# Shaping a minibinder for nucleoside-triphosphatase B655_0239

The binder covers a varied surface on nucleoside-triphosphatase B655_0239 from Methanobacterium: a basic patch at one end, a largely nonpolar middle, and a polar loop at the other end.

Target sequence: MYIKNNQDGIMNVLITGPPGVGKTTLLNEIKNKIRDQGYSVGGMYCPEIREEDRRTGFNIIDIASRRKGILASTQNTEGPAVGKYKVNLDDIRDVGVLALKNALETSDYILIDEIAPMELASSSFSQTVWEVMESQKPVIAVIHQRSNHPFILKVKSREDVQIFNLNQENQDCLLKKILELLGINN

Starting minibinder, 90 residues: MTPADHLRDVAEQARFNPRQAYYVERFAEAAERSDVEGAERWYEKGAEYLKQIKDPDEAIRLDMIVFGMQDLLEDAKEEAARRRAAEEGQ

Computed backbone of the complex, before any changes:
């Protein structure tokens, strides 16, 4: 089964929106719909770690292999500080970057959750994200909403990018639009 | 060390100019006194100021701080919600 080429030259879909609005949920639904049509999905995502209902960090997980590391944590004593967390640069390299590189070789669709300050503490992450976006493979990424980071601005300015802003009211609408753009039946 | 103190330390290590430091301190003070609305207003001011930054290295550093403010603001909103729920259960 052929992967549908982007009809308007769009190869990269970006999802943005405020924290807690459901960006990861939307991305996961897109992943499930892609897989339901027999396509493979690679990439990475970064779920919250909670202790006693309080966020203490984020994992980093390879979608295809399910290999798991720590993106950032309040428990880390080394690494760059972002907010209350310290970032685990080794796990970004060994789980996140490797996930994206493997997806370039083996996956039909590539998902990235999230292109944001913690992940961008790693220059190898940004370099690999750029390589992925330059490829011929469709990419769906969550990207940080309020940022003046040079890499984020560069990514958002690409001509082969379409940006969707998720809010509390439009999740079903965006899911349908994104799946249509990707050539995936809803 | 409090979450607000972590933010102050990151800003100090990033060698923020006086205006950047001002936004961080105003946010931290509001957060420490549980003034969620005040903290949100200072976060919004910081995020708007970030749009004006042209220097790439400064933009990266401020972006990390504004992200940290957003994260702490969400923590504060969740804590306020938990306190309201606890009061209703008493």

The binder's fourth helix spans this surface. Its acidic residues face target R50, R54, R55 and K84, its middle lies over V82, P117 and M118, and its beginning meets the loop from H144 to H149. All structures and binding outcomes here come from computation, not experiment.

## E29D, K51L, F67K and Q70E

Do these substitutions render the binder less effective? No, it is predicted to be more effective.

Where binder K51 only grazed target N148, L51 rests against R146 and N148 and takes over a backbone hydrogen bond from binder L50. K67 keeps the phenylalanine's contacts with target V82, P117 and H144 but loses M118. E70 stays on target P19, and D29 is outside the interface. Closer packing on the loop may help, though no substitution is isolated. All four enter the parent sequence, the best design so far.

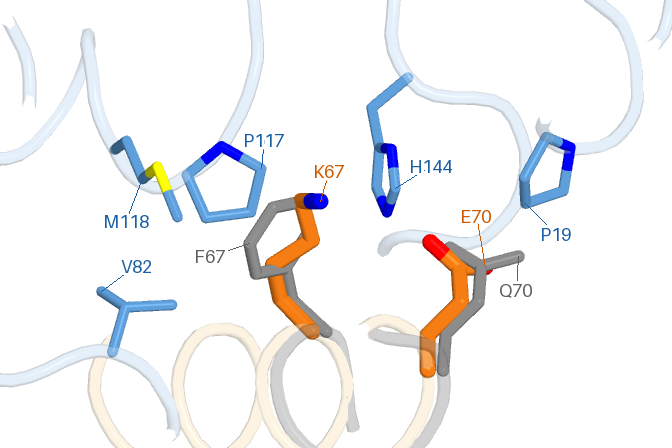
F67K and Q70E near target P19, V82, P117, M118 and H144, with old side chains gray, new ones orange and target residues blue. In every panel, a dashed line is a polar contact in that particular model; the description keeps to bonds found in a majority of the models.

## V10K, L51V and D75E

Would you expect this set to improve, impair or maintain binding? It likely impairs it severely.

K10 gains a hydrogen bond to the backbone of target A81, V51 shifts its packing from target N148 to S147, and E75 keeps its salt bridges while bonding to target Y85. Some contacts vanish elsewhere, but the contacts do not explain so large a drop. The parent sequence stays.

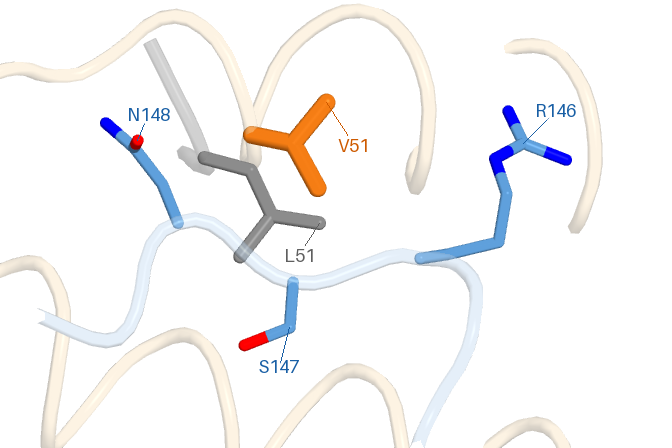
L51V beside target R146, S147 and N148.

## V10Y, I60L, D63L and D75W

Do these changes strengthen the binder's hold? No, predicted binding gets far weaker, and no reliable bound arrangement emerges.

In the parent sequence, D63 hydrogen-bonds to target S147 and N148, and D75 pairs with target R55 and K84. Leucine cannot make those hydrogen bonds, nor tryptophan those salt bridges, which may account for the loss.

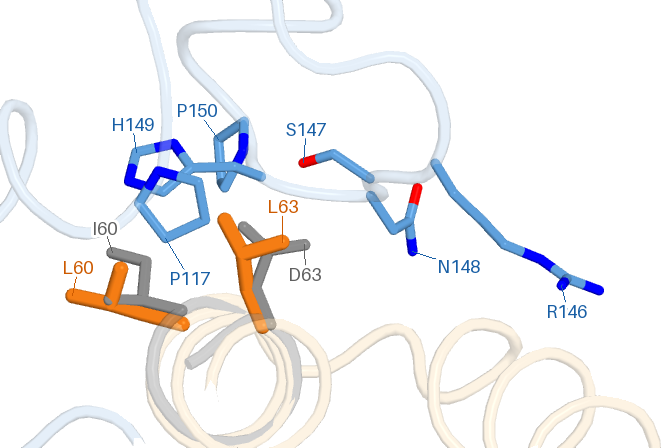
D63L and I60L overlaid on the parent's pose, near target P117 and R146 through P150.

## D63K, K67Q, D71E and E74R

Is this combination likely to make the binder stickier? No, it is predicted to be much less sticky, with no dependable placement.

Binder D71 and E74 both form salt bridges with target R55 in the parent sequence. E74R would bring like charges together there, while D63K reverses a charge beside the target loop. Either could contribute.

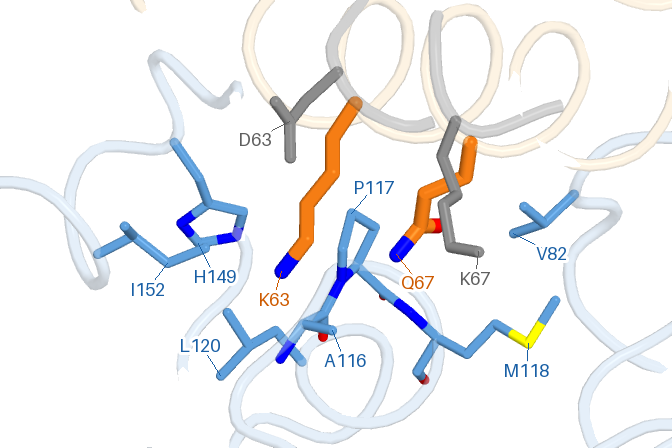
D63K and K67Q overlaid on the parent's pose, near target V82, P117, M118 and H149.

## K54F and K67V

Is this variant an improvement over the parent sequence? No, it is a predicted step backward.

F54 loses the lysine's faint contact with target N148, while V67 touches target V82, P117 and H144 just as K67 does. The contacts offer no clear cause.

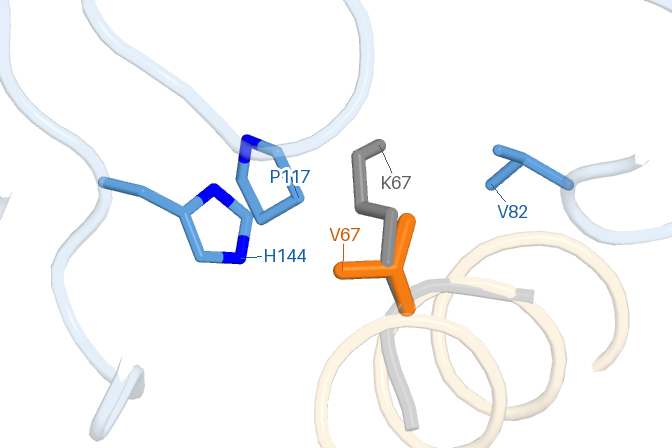
K67V against target V82, P117 and H144.

## E44A, A59Y, M64Q and D71A

Is this variant an upgrade or a downgrade? It is a large computed downgrade, and its position on the target is uncertain.

The alanines remove the charges that pair with target R146 and R55. M64Q puts a polar group where methionine lay against target V82 and A121, and A59Y may crowd target N148 and P150.

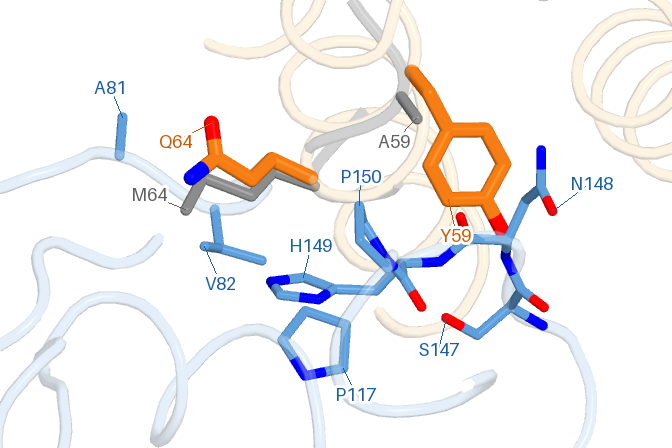
A59Y and M64Q overlaid on the parent's pose, near target V82, P117, N148 and P150.

## H6E, R33A and E44Q

Do these substitutions make the binder less effective? Yes, the prediction is that they do.

H6 rests on target K84, but E6 only brushes it despite the opposite charge. Q44 replaces the salt bridge to target R146 with a hydrogen bond. Both losses could matter, while binder position 33 has no lasting contact either way.

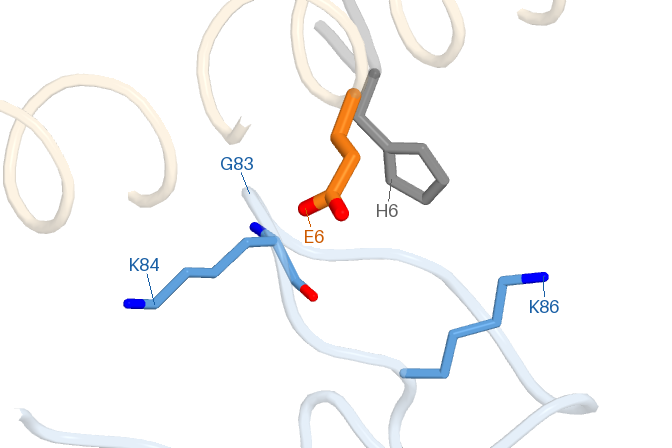
H6E near target G83, K84 and K86.

## M64Q and E70T

Will this pair improve, impair or maintain binding? It likely impairs it greatly, and no trustworthy complex is predicted.

In the parent sequence, M64 touches target V82 and A121, and E70 touches target P19. Both variants carrying M64Q fare badly, suggesting that this spot prefers a nonpolar side chain, although neither tests it alone.

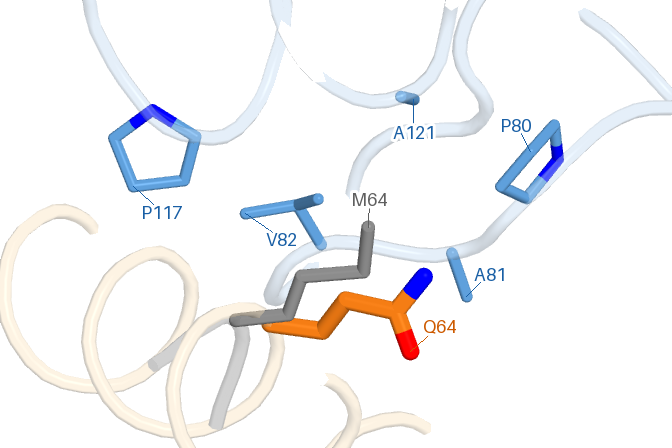
M64Q overlaid on the parent's pose, near target V82, P117 and A121.

## Q13R, R41E and L50N

Does this trio strengthen the binder's hold? Yes, it strengthens modelled binding.

Q13 has no stable partner, but the longer R13 lies on target A81 and hydrogen-bonds to the backbone of G83, where binder V10 now settles. N50 gains a backbone bond to target N148 as binder L51 loses one, and E41 stays clear. Anchoring the first helix plausibly helps. All three join the parent sequence.

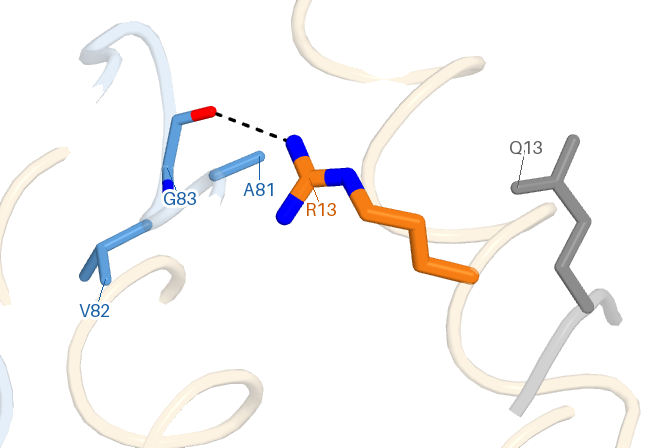
Q13R near target A81, V82 and G83, with the old binder overlaid on the new pose.

## R13H, D63Q and E74A

Are these changes likely to make the binder stickier? No, it is expected to be less sticky.

H13 gives up the arginine's contacts with target A81 and G83, and A74 loses the salt bridge to target R55. Q63 adds hydrogen bonds to target H144, R146 and N148, but these apparently do not compensate.

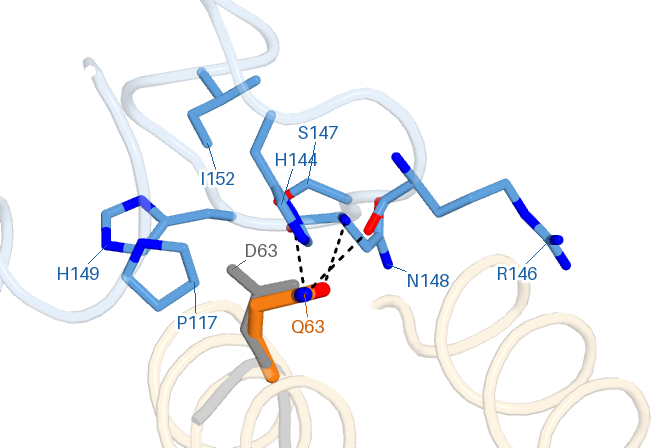
D63Q among target P117, H144, R146, S147 and N148.

## N50L and K67W

Does this variant improve on the parent sequence? No, computed binding takes a step backward.

W67 keeps the lysine's partners and adds target G83, Y85 and M118. Meanwhile, binder V10 and R13 lose their contacts, and a backbone bond to target N148 passes from binder position 50 to L51. The bulky ring may displace the first helix near target G83.

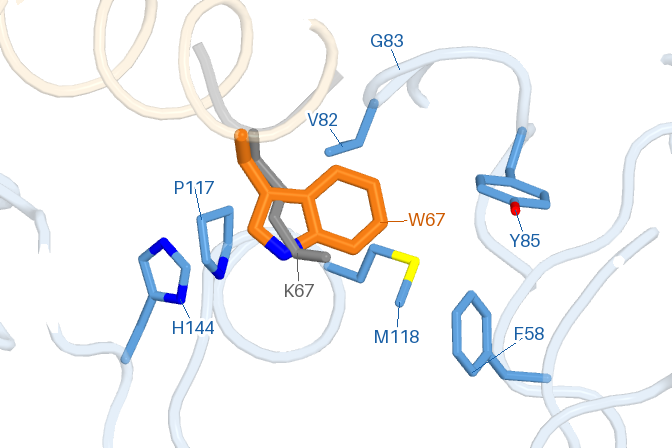
K67W among target V82, G83, Y85, P117, M118 and H144.

## V10N, I53H, I60T and D75W

Is this an upgrade or a downgrade for binding? It is a steep predicted downgrade, without a credible docked structure.

V10N and I60T put polar groups where nonpolar ones met target G83, H149 and P150. D75W again removes the charge facing target R55 and K84. These possible costs cannot be separated.

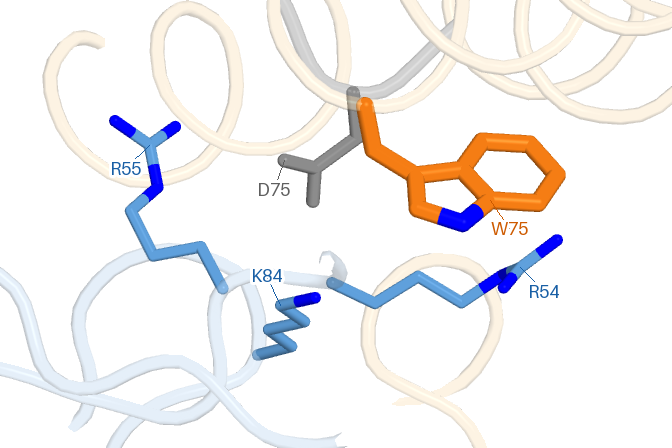
D75W overlaid on the parent's pose, near target R54, R55 and K84.

## E44R, I53K and D75N

Do these substitutions leave the binder less effective? Yes, far less effective, by prediction.

R44 no longer engages target R146, and N75 loses the salt bridges to target R55 and K84. K53 keeps its backbone bond to target N148. Asparagine is about the size of aspartate, so the lost pairing at position 75 probably reflects charge rather than shape.

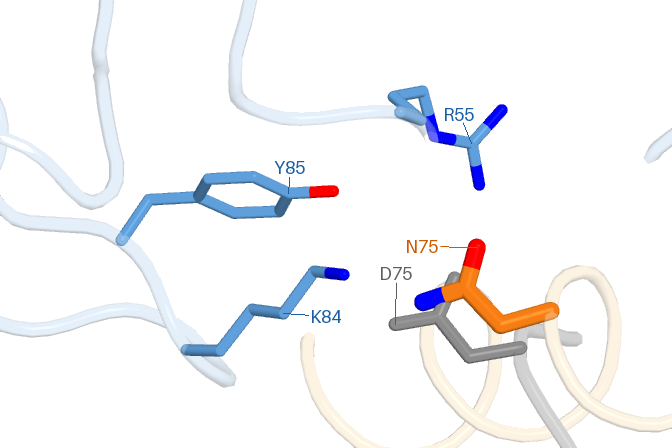
D75N beside target R55, K84 and Y85.

## Q20M and D71Y

Would you estimate that this pair improves, impairs or maintains binding? It is predicted to improve it.

Y71 gives up a salt bridge to target R55 but keeps the backbone bond, and its packing extends from target Y85 to R55, F58, V82 and M118. Binder position 20 has no stable contact before or after, so a ring covering this nonpolar patch is the likelier explanation, though it is not tested alone. Both substitutions enter the parent sequence.

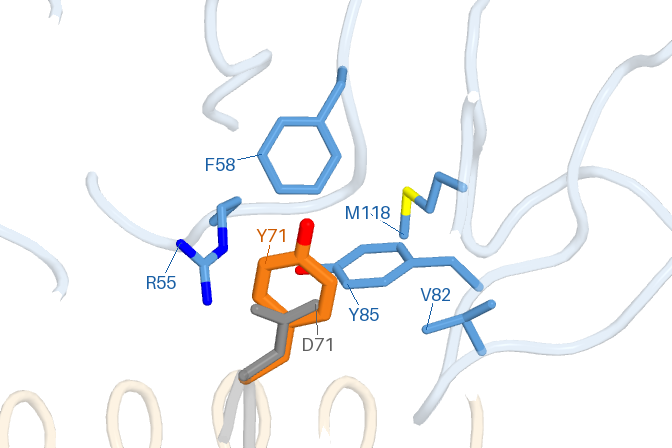
D71Y among target R55, F58, V82, Y85 and M118.

## V10K, I60F and R82W

Do these changes tighten the binder's hold? No, modelled binding gets much weaker.

K10 spreads over target A81, V82 and G83, but binder R13 loses its grip there, perhaps through competition. F60 loses contact with target P150, and W82 forfeits the arginine's salt bridge and hydrogen bond to target D53. None is kept.

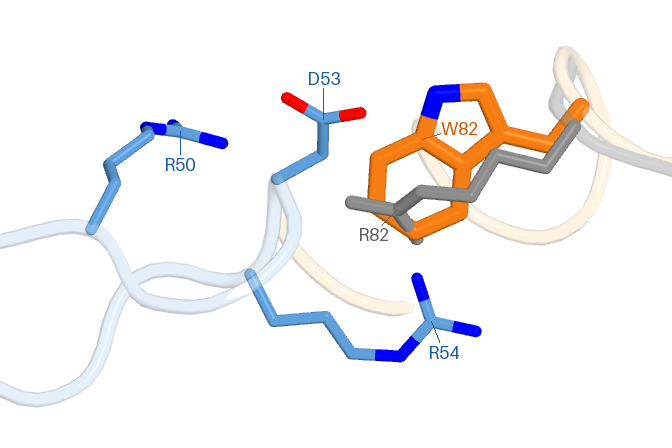
R82W beside target R50, D53 and R54.

## What this target wants from a binder

The best design carries Q13R, Q20M, E29D, R41E, L50N, K51L, F67K, Q70E and D71Y. It is predicted to bind far better than the start, with a confidently modelled interface.

Final sequence: MTPADHLRDVAERARFNPRMAYYVERFADAAERSDVEGAEEWYEKGAEYNLQIKDPDEAIRLDMIVKGMEYLLEDAKEEAARRRAAEEGQ

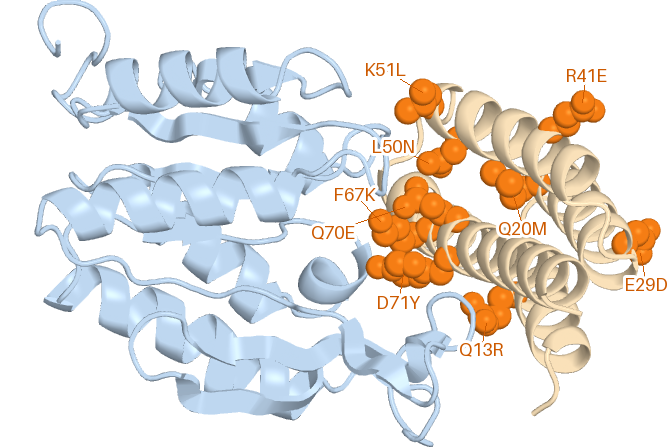
The final complex, with the target pale blue, the binder pale orange and side chains that differ from the start as orange spheres.

Because substitutions come in groups, preferences at single positions remain inferences. Over the target's middle, the predictions favor binder tyrosine at 71, methionine at 64, and lysine rather than valine or tryptophan at 67. Along the polar loop, they favor nonpolar binder L51 and I60 beside hydrogen-bonding D63. On the first helix, they favor a small V10 and a long R13 that reaches the target backbone.

They also favor matched charges around the edge: binder E44 with target R146, binder E74 and D75 with the target's basic patch, and binder R82 with target D53. They disfavor neutralizing or reversing those charges, making positions 60 or 64 polar, and adding bulk that gains contacts at a neighbor's expense.